Designing an antibody Fv against a ribosomal subunit interface protein

The target is the ribosomal subunit interface protein from Actinomycetes: MDYIQVSLAEAIPEQARDYASARIGSLDRYAPERIDFAWVNLTSDKAVIHAHARFDLKWVEVQAYAEANTVTEVIDLLRERMRRQLVSMHN

The starting Fv, with heavy (HC) and light (LC) chains each numbered sequentially, is: VH: QVQLVQSGAEVKKPGASVKVSCKAFGYTFTDDFIHWVRQAPGQGLEWVGWINILYGKTNYAQKFQGRVTMTRDTSISTAYMELSRLRSDDTAVYYCAREGVGETYLAIWGQGTMVTVSS VL: DIQMTQSPSSVSASVGDRVTIACRASESIFIFLNWYQQRPGKAPQLLIYAASNLESGVPSRFSGSGSGTDFTLTINSLQPEDFATYYCQQSYGDPYTFGGGTKLEIK

Backbone model:
């Protein structure tokens, strides 16, 4: 995918941007077609980190959500959930 | 007991093409990746590319772009790698290896296929 | 592309010795580093995945450590069957890339 936007709430370390870009961006390998846009958002509420992702394909959106106590955990869980969505598009 | 079984050794002349097969046993051949890795005599491991079994999507190392084609036939659980315009420095053992669903490592390797390119 | 540099390129050691092999990535790969053993005439075999996790059936004398750019494979109490070439490989991003290998020779 050529376009991934990562939005981090103020409390999220800036280092999360590169990890999210790499881990979520690598999901292109599982996509049935080109992903036109990808968006990842991380926020925190106390010790819990919340992550959302959306991929815009030509005819469909793929979305997932995850919660975890660390940036790497939440991004990896989000990646797995997004991966399952992409695989489930097969028919 | 998961295993990958590759086609037999090939001897080719420069300019020819070779197609190596990799048949999967002991698991469902649907949504994993098959990687191809080669090793010239006395040399290290060199990544050639992967094929996503589910969608048939491929990604090739830049040095092989335009000369390699990876395909699969899910009905017979078999992946293929075809390398064209062969030259003597393509002489190597070609391995297929499986990256399972959600994994980030190559746990299962085929036995290798020796491809010799000589005149 | 992420370049993987292994050192040393070869090492000679005696049965019972402790051996360490280093692998360095050209950029952070977090923990996405795998180690493979290749015995002469055989296909590579996975030893360690995600820097430090032993693959099923791998003897406990093998261990891996590191994160970011610097990684180490350690073999405690070297055995005759450990005569092989060892490769690190990053799986953080495409293309996957291998180190140049370390040939372990038993004295």
């Amino acid at each position: 995918m050529d376009y991934i936007q990562v939005s981090l709430a103020e409390a999220i370390p800036e280092q999360a941007r590169d990890y999210a870009s790499a881990r979520i961006g690598s999901l292109d390998r599982y996509a049935p077609e080109r992903i036109d846009f990808a968006w990842v958002n991380l926020t925190s509420d106390k010790a819990v980190i919340h992550a959302h992702a959306r991929f815009d394909l030509k005819w469909v959106e793929v979305q997932a959500y995850a919660e975890a106590n660390t940036v790497t955990e939440v991004i990896d869980l989000l990646r797995e959930r997004m991966r399952r969505q992409l695989v489930s598009m097969h028919n | 007991q998961v295993q990958l079984v590759q086609s037999g050794a090939e001897v080719k002349k420069p300019g020819a093409s070779v197609k190596v097969s990799c048949k999967a046993f002991g698991y469902t051949f649907t949504d994993d990746f098959i990687h191809w890795v080669r090793q010239a005599p006395g040399q290290g491991l060199e990544w050639v590319g992967w094929i996503n079994i589910l969608y048939g999507k491929t990604n090739y190392a830049q040095k092989f772009q335009g000369r390699v084609t990876m395909t699969r036939d899910t009905s017979i659980s078999t992946a293929y790698m075809e390398l064209s315009r062969l030259r003597s420095d393509d002489t190597a053992v070609y391995y297929c290896a499986r990256e399972g669903v959600g994994e980030t490592y190559l746990a299962i390797w085929g036995q290798g296929t020796m491809v010799t390119v000589s005149s | 592309d992420i370049q993987m540099t292994q050192s040393p390129s070869s090492v000679s050691a005696s049965v019972g010795d402790r051996v360490t092999i280093a692998c360095r990535a050209s950029e952070s790969i977090f923990i996405f580093l795998n180690w493979y053993q290749q015995r002469p005439g055989k296909a590579p075999q996975l030893l360690i995945y995600a820097a430090s996790n032993l693959e099923s059936g791998v003897p406990s004398r093998f261990s891996g450590s590191g994160s970011g750019t610097d990684f180490t494979l350690t073999i405690n109490s070297l055995q005759p069957e450990d005569f092989a070439t060892y490769y690190c490989q990053q799986s953080y991003g495409d293309p996957y890339t291998f180190g140049g290998g370390t040939k372990l020779e038993i004295k």

All structures and binding outcomes described here are computed, not measured.

What happens with Y to F at HC position 55, in CDR-H2, together with F to W at LC position 30, in CDR-L1? The modelled interaction gets much weaker, so the starting design remains the parent sequence, the best so far. HC Y55 lies against target Y30, A31, P32 and H90 and hydrogen-bonds to the backbone of L86 and H90, while LC F30 touches target Y19. The variant removes a hydroxyl and enlarges a ring, but yields no reliable structure to show which matters.

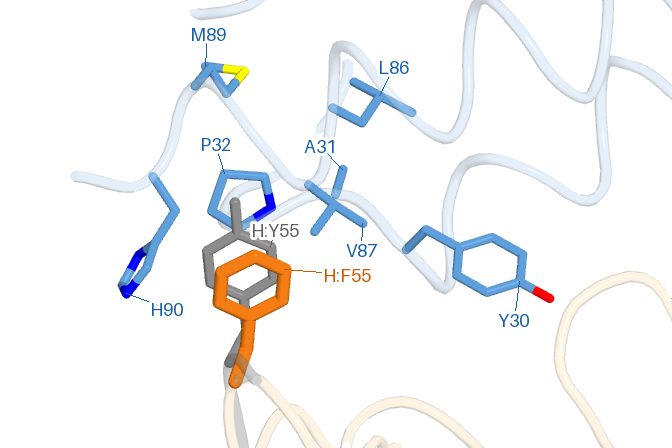
Y to F at HC position 55, with the old side chain gray, the new one orange, and target residues including Y30, P32 and H90 blue. Here and below, any dashes link polar atoms that lie close in one sampled model; the text goes by what most predictions agree on, which may be fewer bonds.

How does G to V at HC position 102, in CDR-H3, fare? It scores far below the parent sequence. The glycine only grazes target Y30 and R83. The valine makes a backbone hydrogen bond with target R23, HC D31 gains contacts with target R83 and V87, and HC H35 bonds to target R29. These gains do not explain the decline.

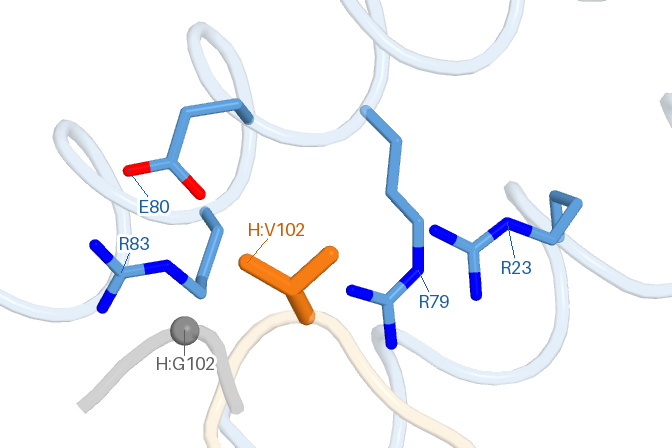
G to V at HC position 102, with target R23, R79 and R83.

What about V to F at HC position 101, in the same loop? This mutation is predicted to improve binding and joins the parent sequence. The valine hardly reaches target R83, whereas the phenylalanine rests against target Y30 and V87, and HC G102 gains a backbone hydrogen bond to target Y30. The larger ring probably covers a nonpolar patch that valine cannot span.

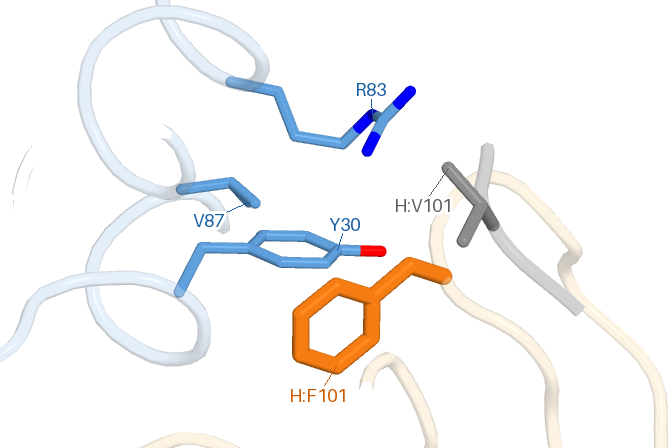
V to F at HC position 101, with target Y30, R83 and V87.

What follows from L to Q at HC position 54 plus K to N at HC position 57, both in CDR-H2? The pair is expected to hurt badly. HC L54 touches target V87 and H90, while HC K57 forms a salt bridge with target D28 and hydrogen-bonds to the backbone of D28 and A31. The variant cannot be placed with confidence, and losing either the nonpolar surface or the charge could be responsible.

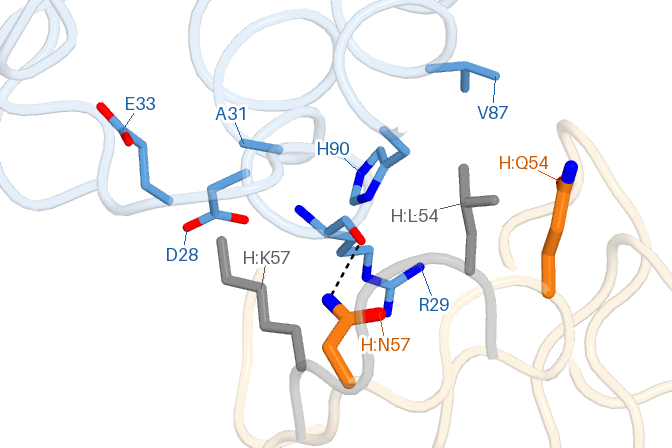
L to Q at HC position 54 and K to N at HC position 57, with target D28, V87 and H90.

How does T to D at HC position 104, in CDR-H3, combine with F to W at LC position 30? The modelled interaction gets stronger, and both mutations are carried forward. The threonine has no stable contact, but the aspartate forms salt bridges with target R23 and R79. The broader tryptophan keeps target Y19 and also reaches Q15 and T72. Charge pairing and added surface may both contribute, though neither is tested alone.

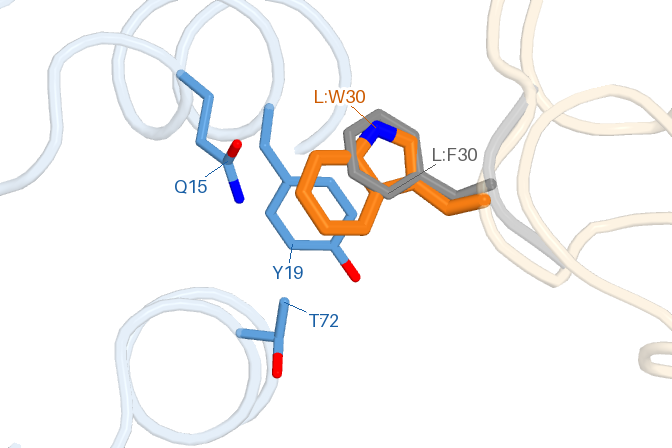
F to W at LC position 30, with target Q15, Y19 and T72.

What is the effect of F to Y at HC position 33, in CDR-H1, with Y to Q at HC position 55? This variant is predicted to impair binding severely. In the parent sequence, HC F33 leans on target R29 and Y30, and HC Y55 covers target Y30 to P32 and H90. Making these contacts more polar may be costly, but no dependable pose emerges to check that.

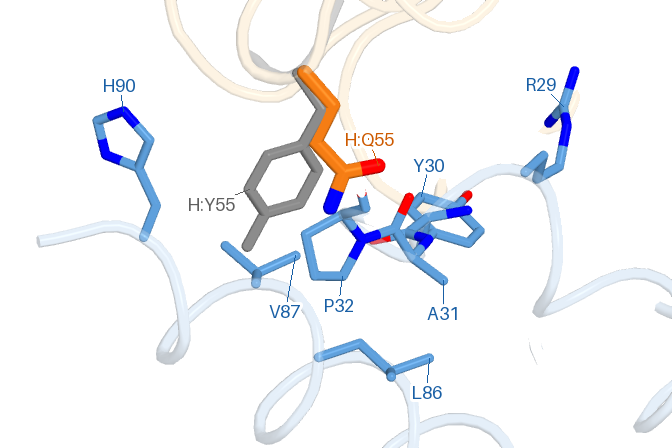
Y to Q at HC position 55, laid onto the earlier design's pose, with target Y30, P32 and H90.

What does K to L at HC position 57 do alone? It scores far below the parent sequence. No trustworthy complex is predicted, but leucine can supply neither the salt bridge to target D28 nor side-chain hydrogen bonds to the backbone of D28 and A31. This suggests that the lysine's charged tip is an important anchor.

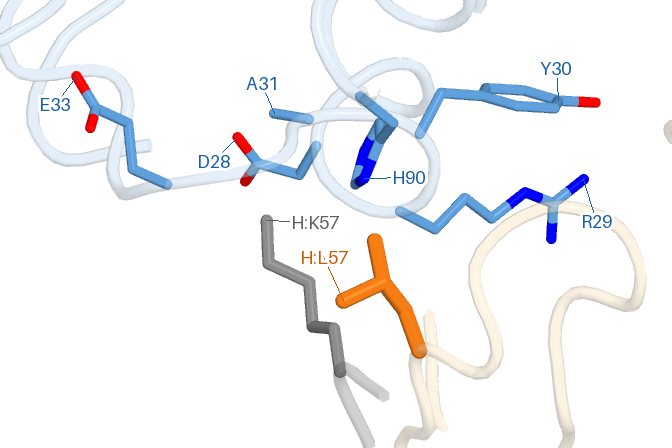
K to L at HC position 57, with target D28, A31 and E33.

What if F to Y at HC position 33 comes with F to L at LC position 32, in CDR-L1? Predicted binding falls sharply. The mutations add a hydroxyl to the ring beside target R29 and Y30 and remove the ring that meets target Y19 and R23, and the variant finds no settled position. Both variants with HC Y33 fare badly, which casts suspicion on that hydroxyl without isolating it.

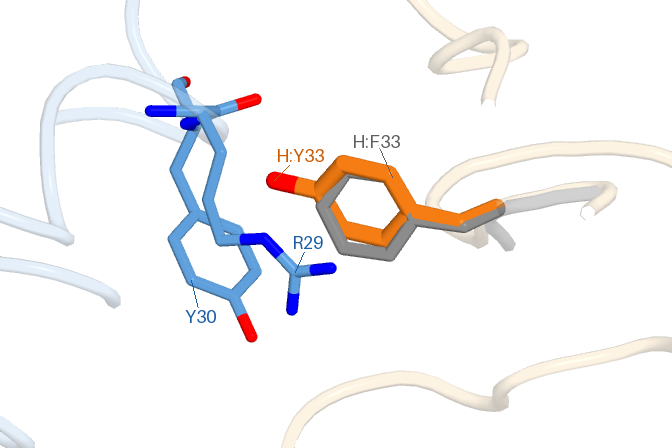
F to Y at HC position 33, laid onto the earlier design's pose, with target R29 and Y30.

Where does Y to L at HC position 55 leave the design? It scores about level with the parent sequence, which stays as it is. Leucine still touches target Y30, P32 and H90, but gives up A31 and the backbone hydrogen bonds to L86, V87 and H90. HC L54 also loses target V87. Nonpolar coverage appears to matter more here than the tyrosine's hydroxyl, so hydroxyl loss alone is a doubtful explanation for the first variant.

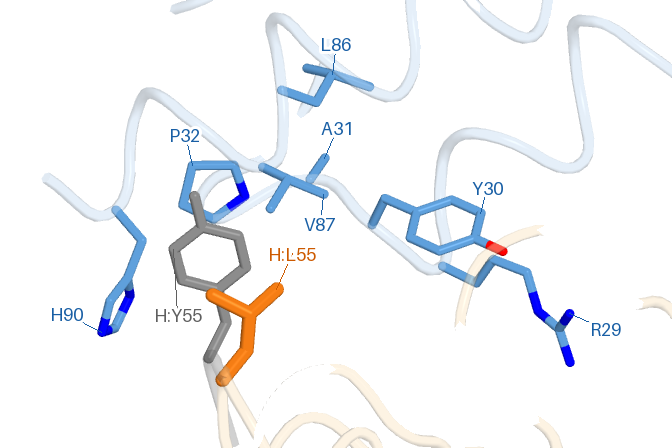
Y to L at HC position 55, with target Y30, P32 and H90.

How do L to T at HC position 54 and K to R at HC position 57 perform together? They are expected to hurt. The shorter threonine keeps target H90 but loses V87. Arginine preserves the lysine's salt bridge and hydrogen bonds and adds contact with target P32 and E33. The lost nonpolar contact is a plausible cause, although a cost from the bulkier arginine cannot be excluded.

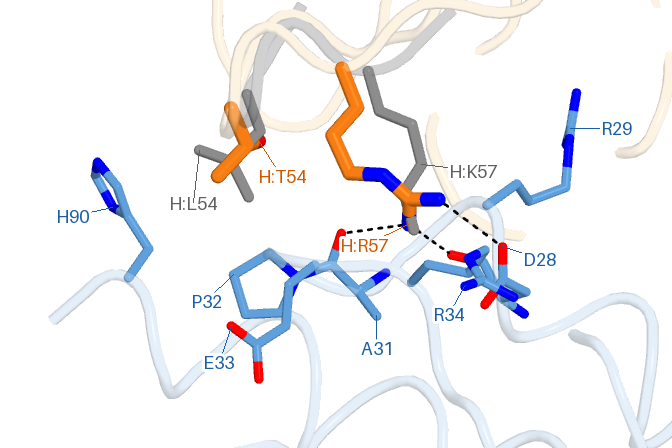
L to T at HC position 54 and K to R at HC position 57, with target D28, E33 and H90.

What comes of F to L at LC position 32 with Y to W at LC position 96, in CDR-L3? The modelled interaction is essentially unchanged, and neither mutation is kept. Leucine retains target R23 but not Y19, and tryptophan only brushes target R29, to which the tyrosine hydrogen-bonds. Those lost contacts seem dispensable. Tolerance of LC L32 here also points toward HC Y33 as the trouble in their earlier pairing.

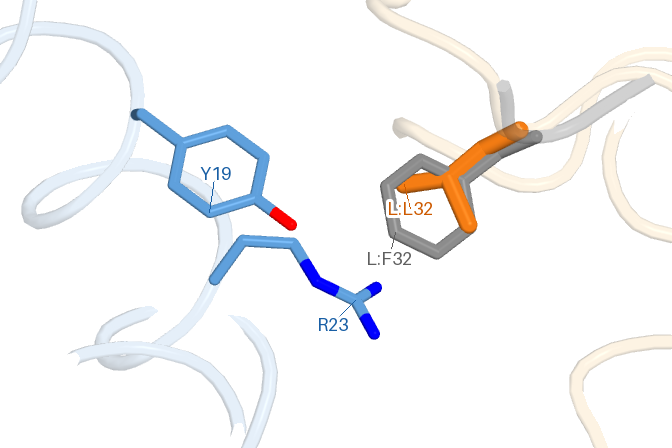
F to L at LC position 32, with target Y19 and R23.

How does the design respond to F to D at HC position 33 and Y to E at HC position 55? The variant scores far below the parent sequence. Rings that flank target Y30 become carboxylates, and no reliable arrangement is found. Despite the positive target R29 nearby, the acids probably sacrifice too much nonpolar contact and are costly to bury.

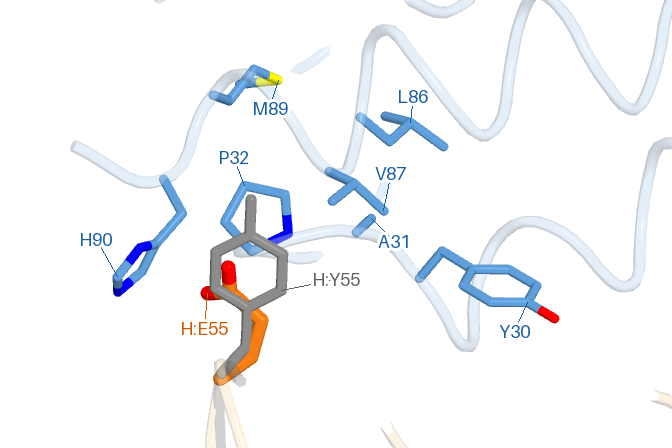
Y to E at HC position 55, laid onto the earlier design's pose, with target Y30, P32 and H90.

And L to R at HC position 54 by itself? It is predicted to impair binding. Arginine still touches target V87 and adds a hydrogen bond to its backbone, but leaves H90. HC Y55 also loses target H90, engaging N91 and the M89 backbone instead. A compact nonpolar side chain seems to suit this end of the target better than a long charged one.

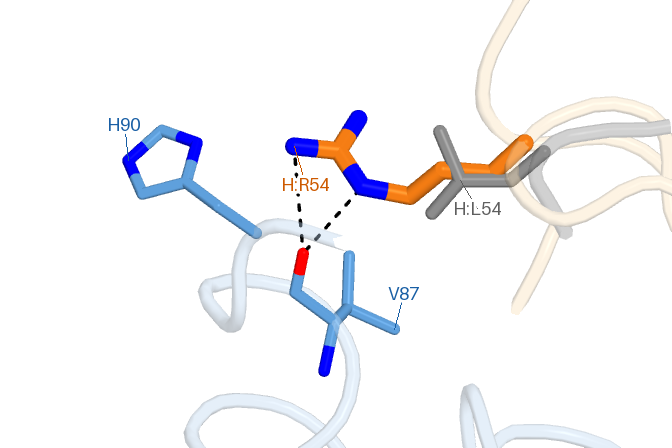
L to R at HC position 54, with target V87 and H90.

What results from K to N at HC position 57 with F to D at LC position 32? The modelled interaction becomes far weaker. Asparagine cannot form the salt bridge to target D28, and aspartate removes the ring lying against target Y19 and R23. With no credible pose the causes stay entangled, but every variant that removes the charge at HC position 57 has done very poorly.

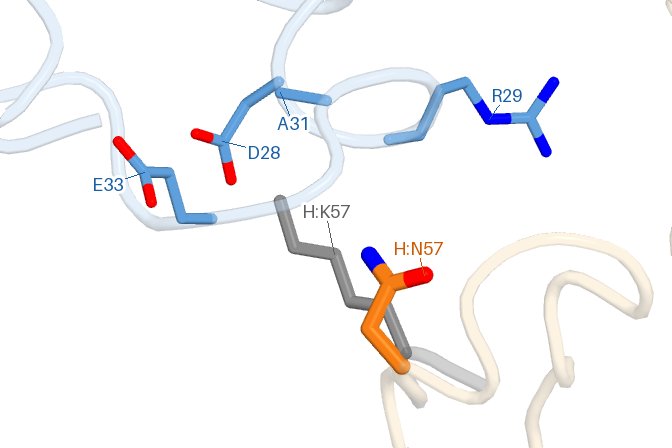
K to N at HC position 57, laid onto the earlier design's pose, with target D28 and A31.

How does N to W at HC position 52, in CDR-H2, turn out? It is expected to hurt greatly. The small asparagine hydrogen-bonds to the backbone of target R29. Tryptophan probably breaks that bond and crowds the site, though the predicted complex is too uncertain to show this.

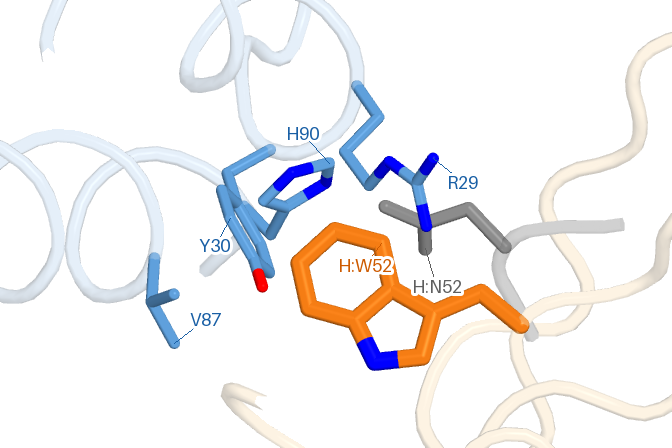
N to W at HC position 52, with target R29, Y30 and H90.

What happens with F to I at both HC position 33 and HC position 101? The variant scores far below the parent sequence. HC I33 still meets target R29 and Y30, but HC I101 loses its hold on target Y30 and V87, and the HC G102 hydrogen bond disappears. HC K57 gains some contact with target D28. The visible losses suggest that HC position 101 needs a ring's reach, though the other mutation may contribute.

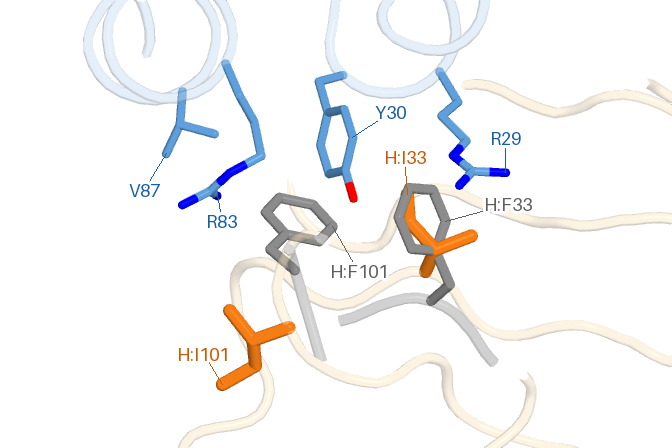
F to I at HC positions 33 and 101, with target R29, Y30 and V87.

What does Y to N at HC position 55 give alongside F to R at LC position 32? The modelled interaction gets weaker. Asparagine touches target H90 and hydrogen-bonds to it and to the A31 backbone, but no longer covers Y30 or P32, and HC L54 loses target V87. The new arginine brings a positive charge close to target R23. Lost coverage and repulsion could each play a part.

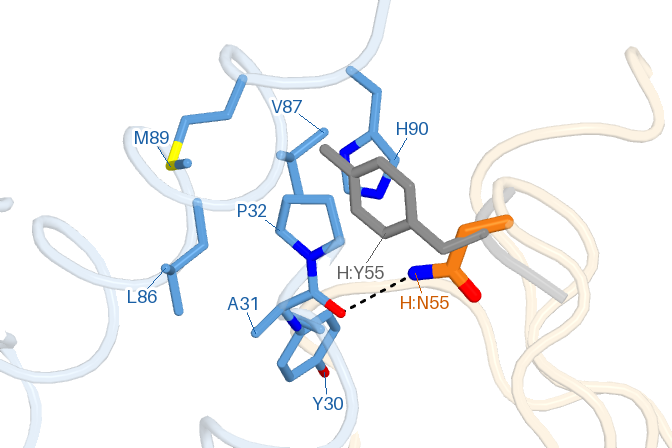
Y to N at HC position 55, with target Y30, A31 and H90.

The best design overall carries V to F at HC position 101, T to D at HC position 104 and F to W at LC position 30. It scores far above the starting design, and its interface is predicted with confidence. Its sequence is: VH: QVQLVQSGAEVKKPGASVKVSCKAFGYTFTDDFIHWVRQAPGQGLEWVGWINILYGKTNYAQKFQGRVTMTRDTSISTAYMELSRLRSDDTAVYYCAREGFGEDYLAIWGQGTMVTVSS VL: DIQMTQSPSSVSASVGDRVTIACRASESIWIFLNWYQQRPGKAPQLLIYAASNLESGVPSRFSGSGSGTDFTLTINSLQPEDFATYYCQQSYGDPYTFGGGTKLEIK

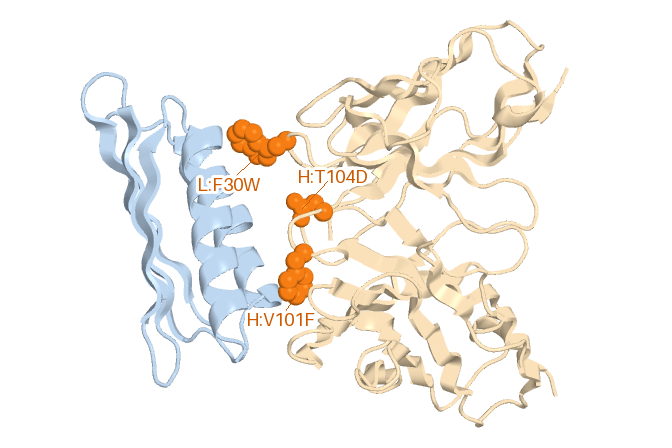
The whole final complex, with the target pale blue, the binder pale orange and the side chains that differ from the start as orange spheres.

The predictions favor a binder that covers target Y30, P32, V87 and H90 with nonpolar side chains: phenylalanine at HC positions 33 and 101, leucine at HC position 54, and tyrosine or leucine at HC position 55. Around that patch they favor complementary charges, with HC K57 facing target D28 and HC D104 facing target R23 and R79. LC W30 adds a broad ring against target Q15, Y19 and T72, although its benefit is seen only together with HC D104. HC W50 and HC E99 engage target R29 but are never varied.

The predictions also favor keeping HC N52 and HC G102 small, while leucine at LC position 32 and tryptophan at LC position 96 are tolerated together. They argue against removing the positive charge at HC position 57 or placing arginine at HC position 54. On the less direct evidence of paired mutations, they also disfavor more polar side chains at HC positions 33, 54 and 55, a smaller one at HC position 101, and either charge at LC position 32.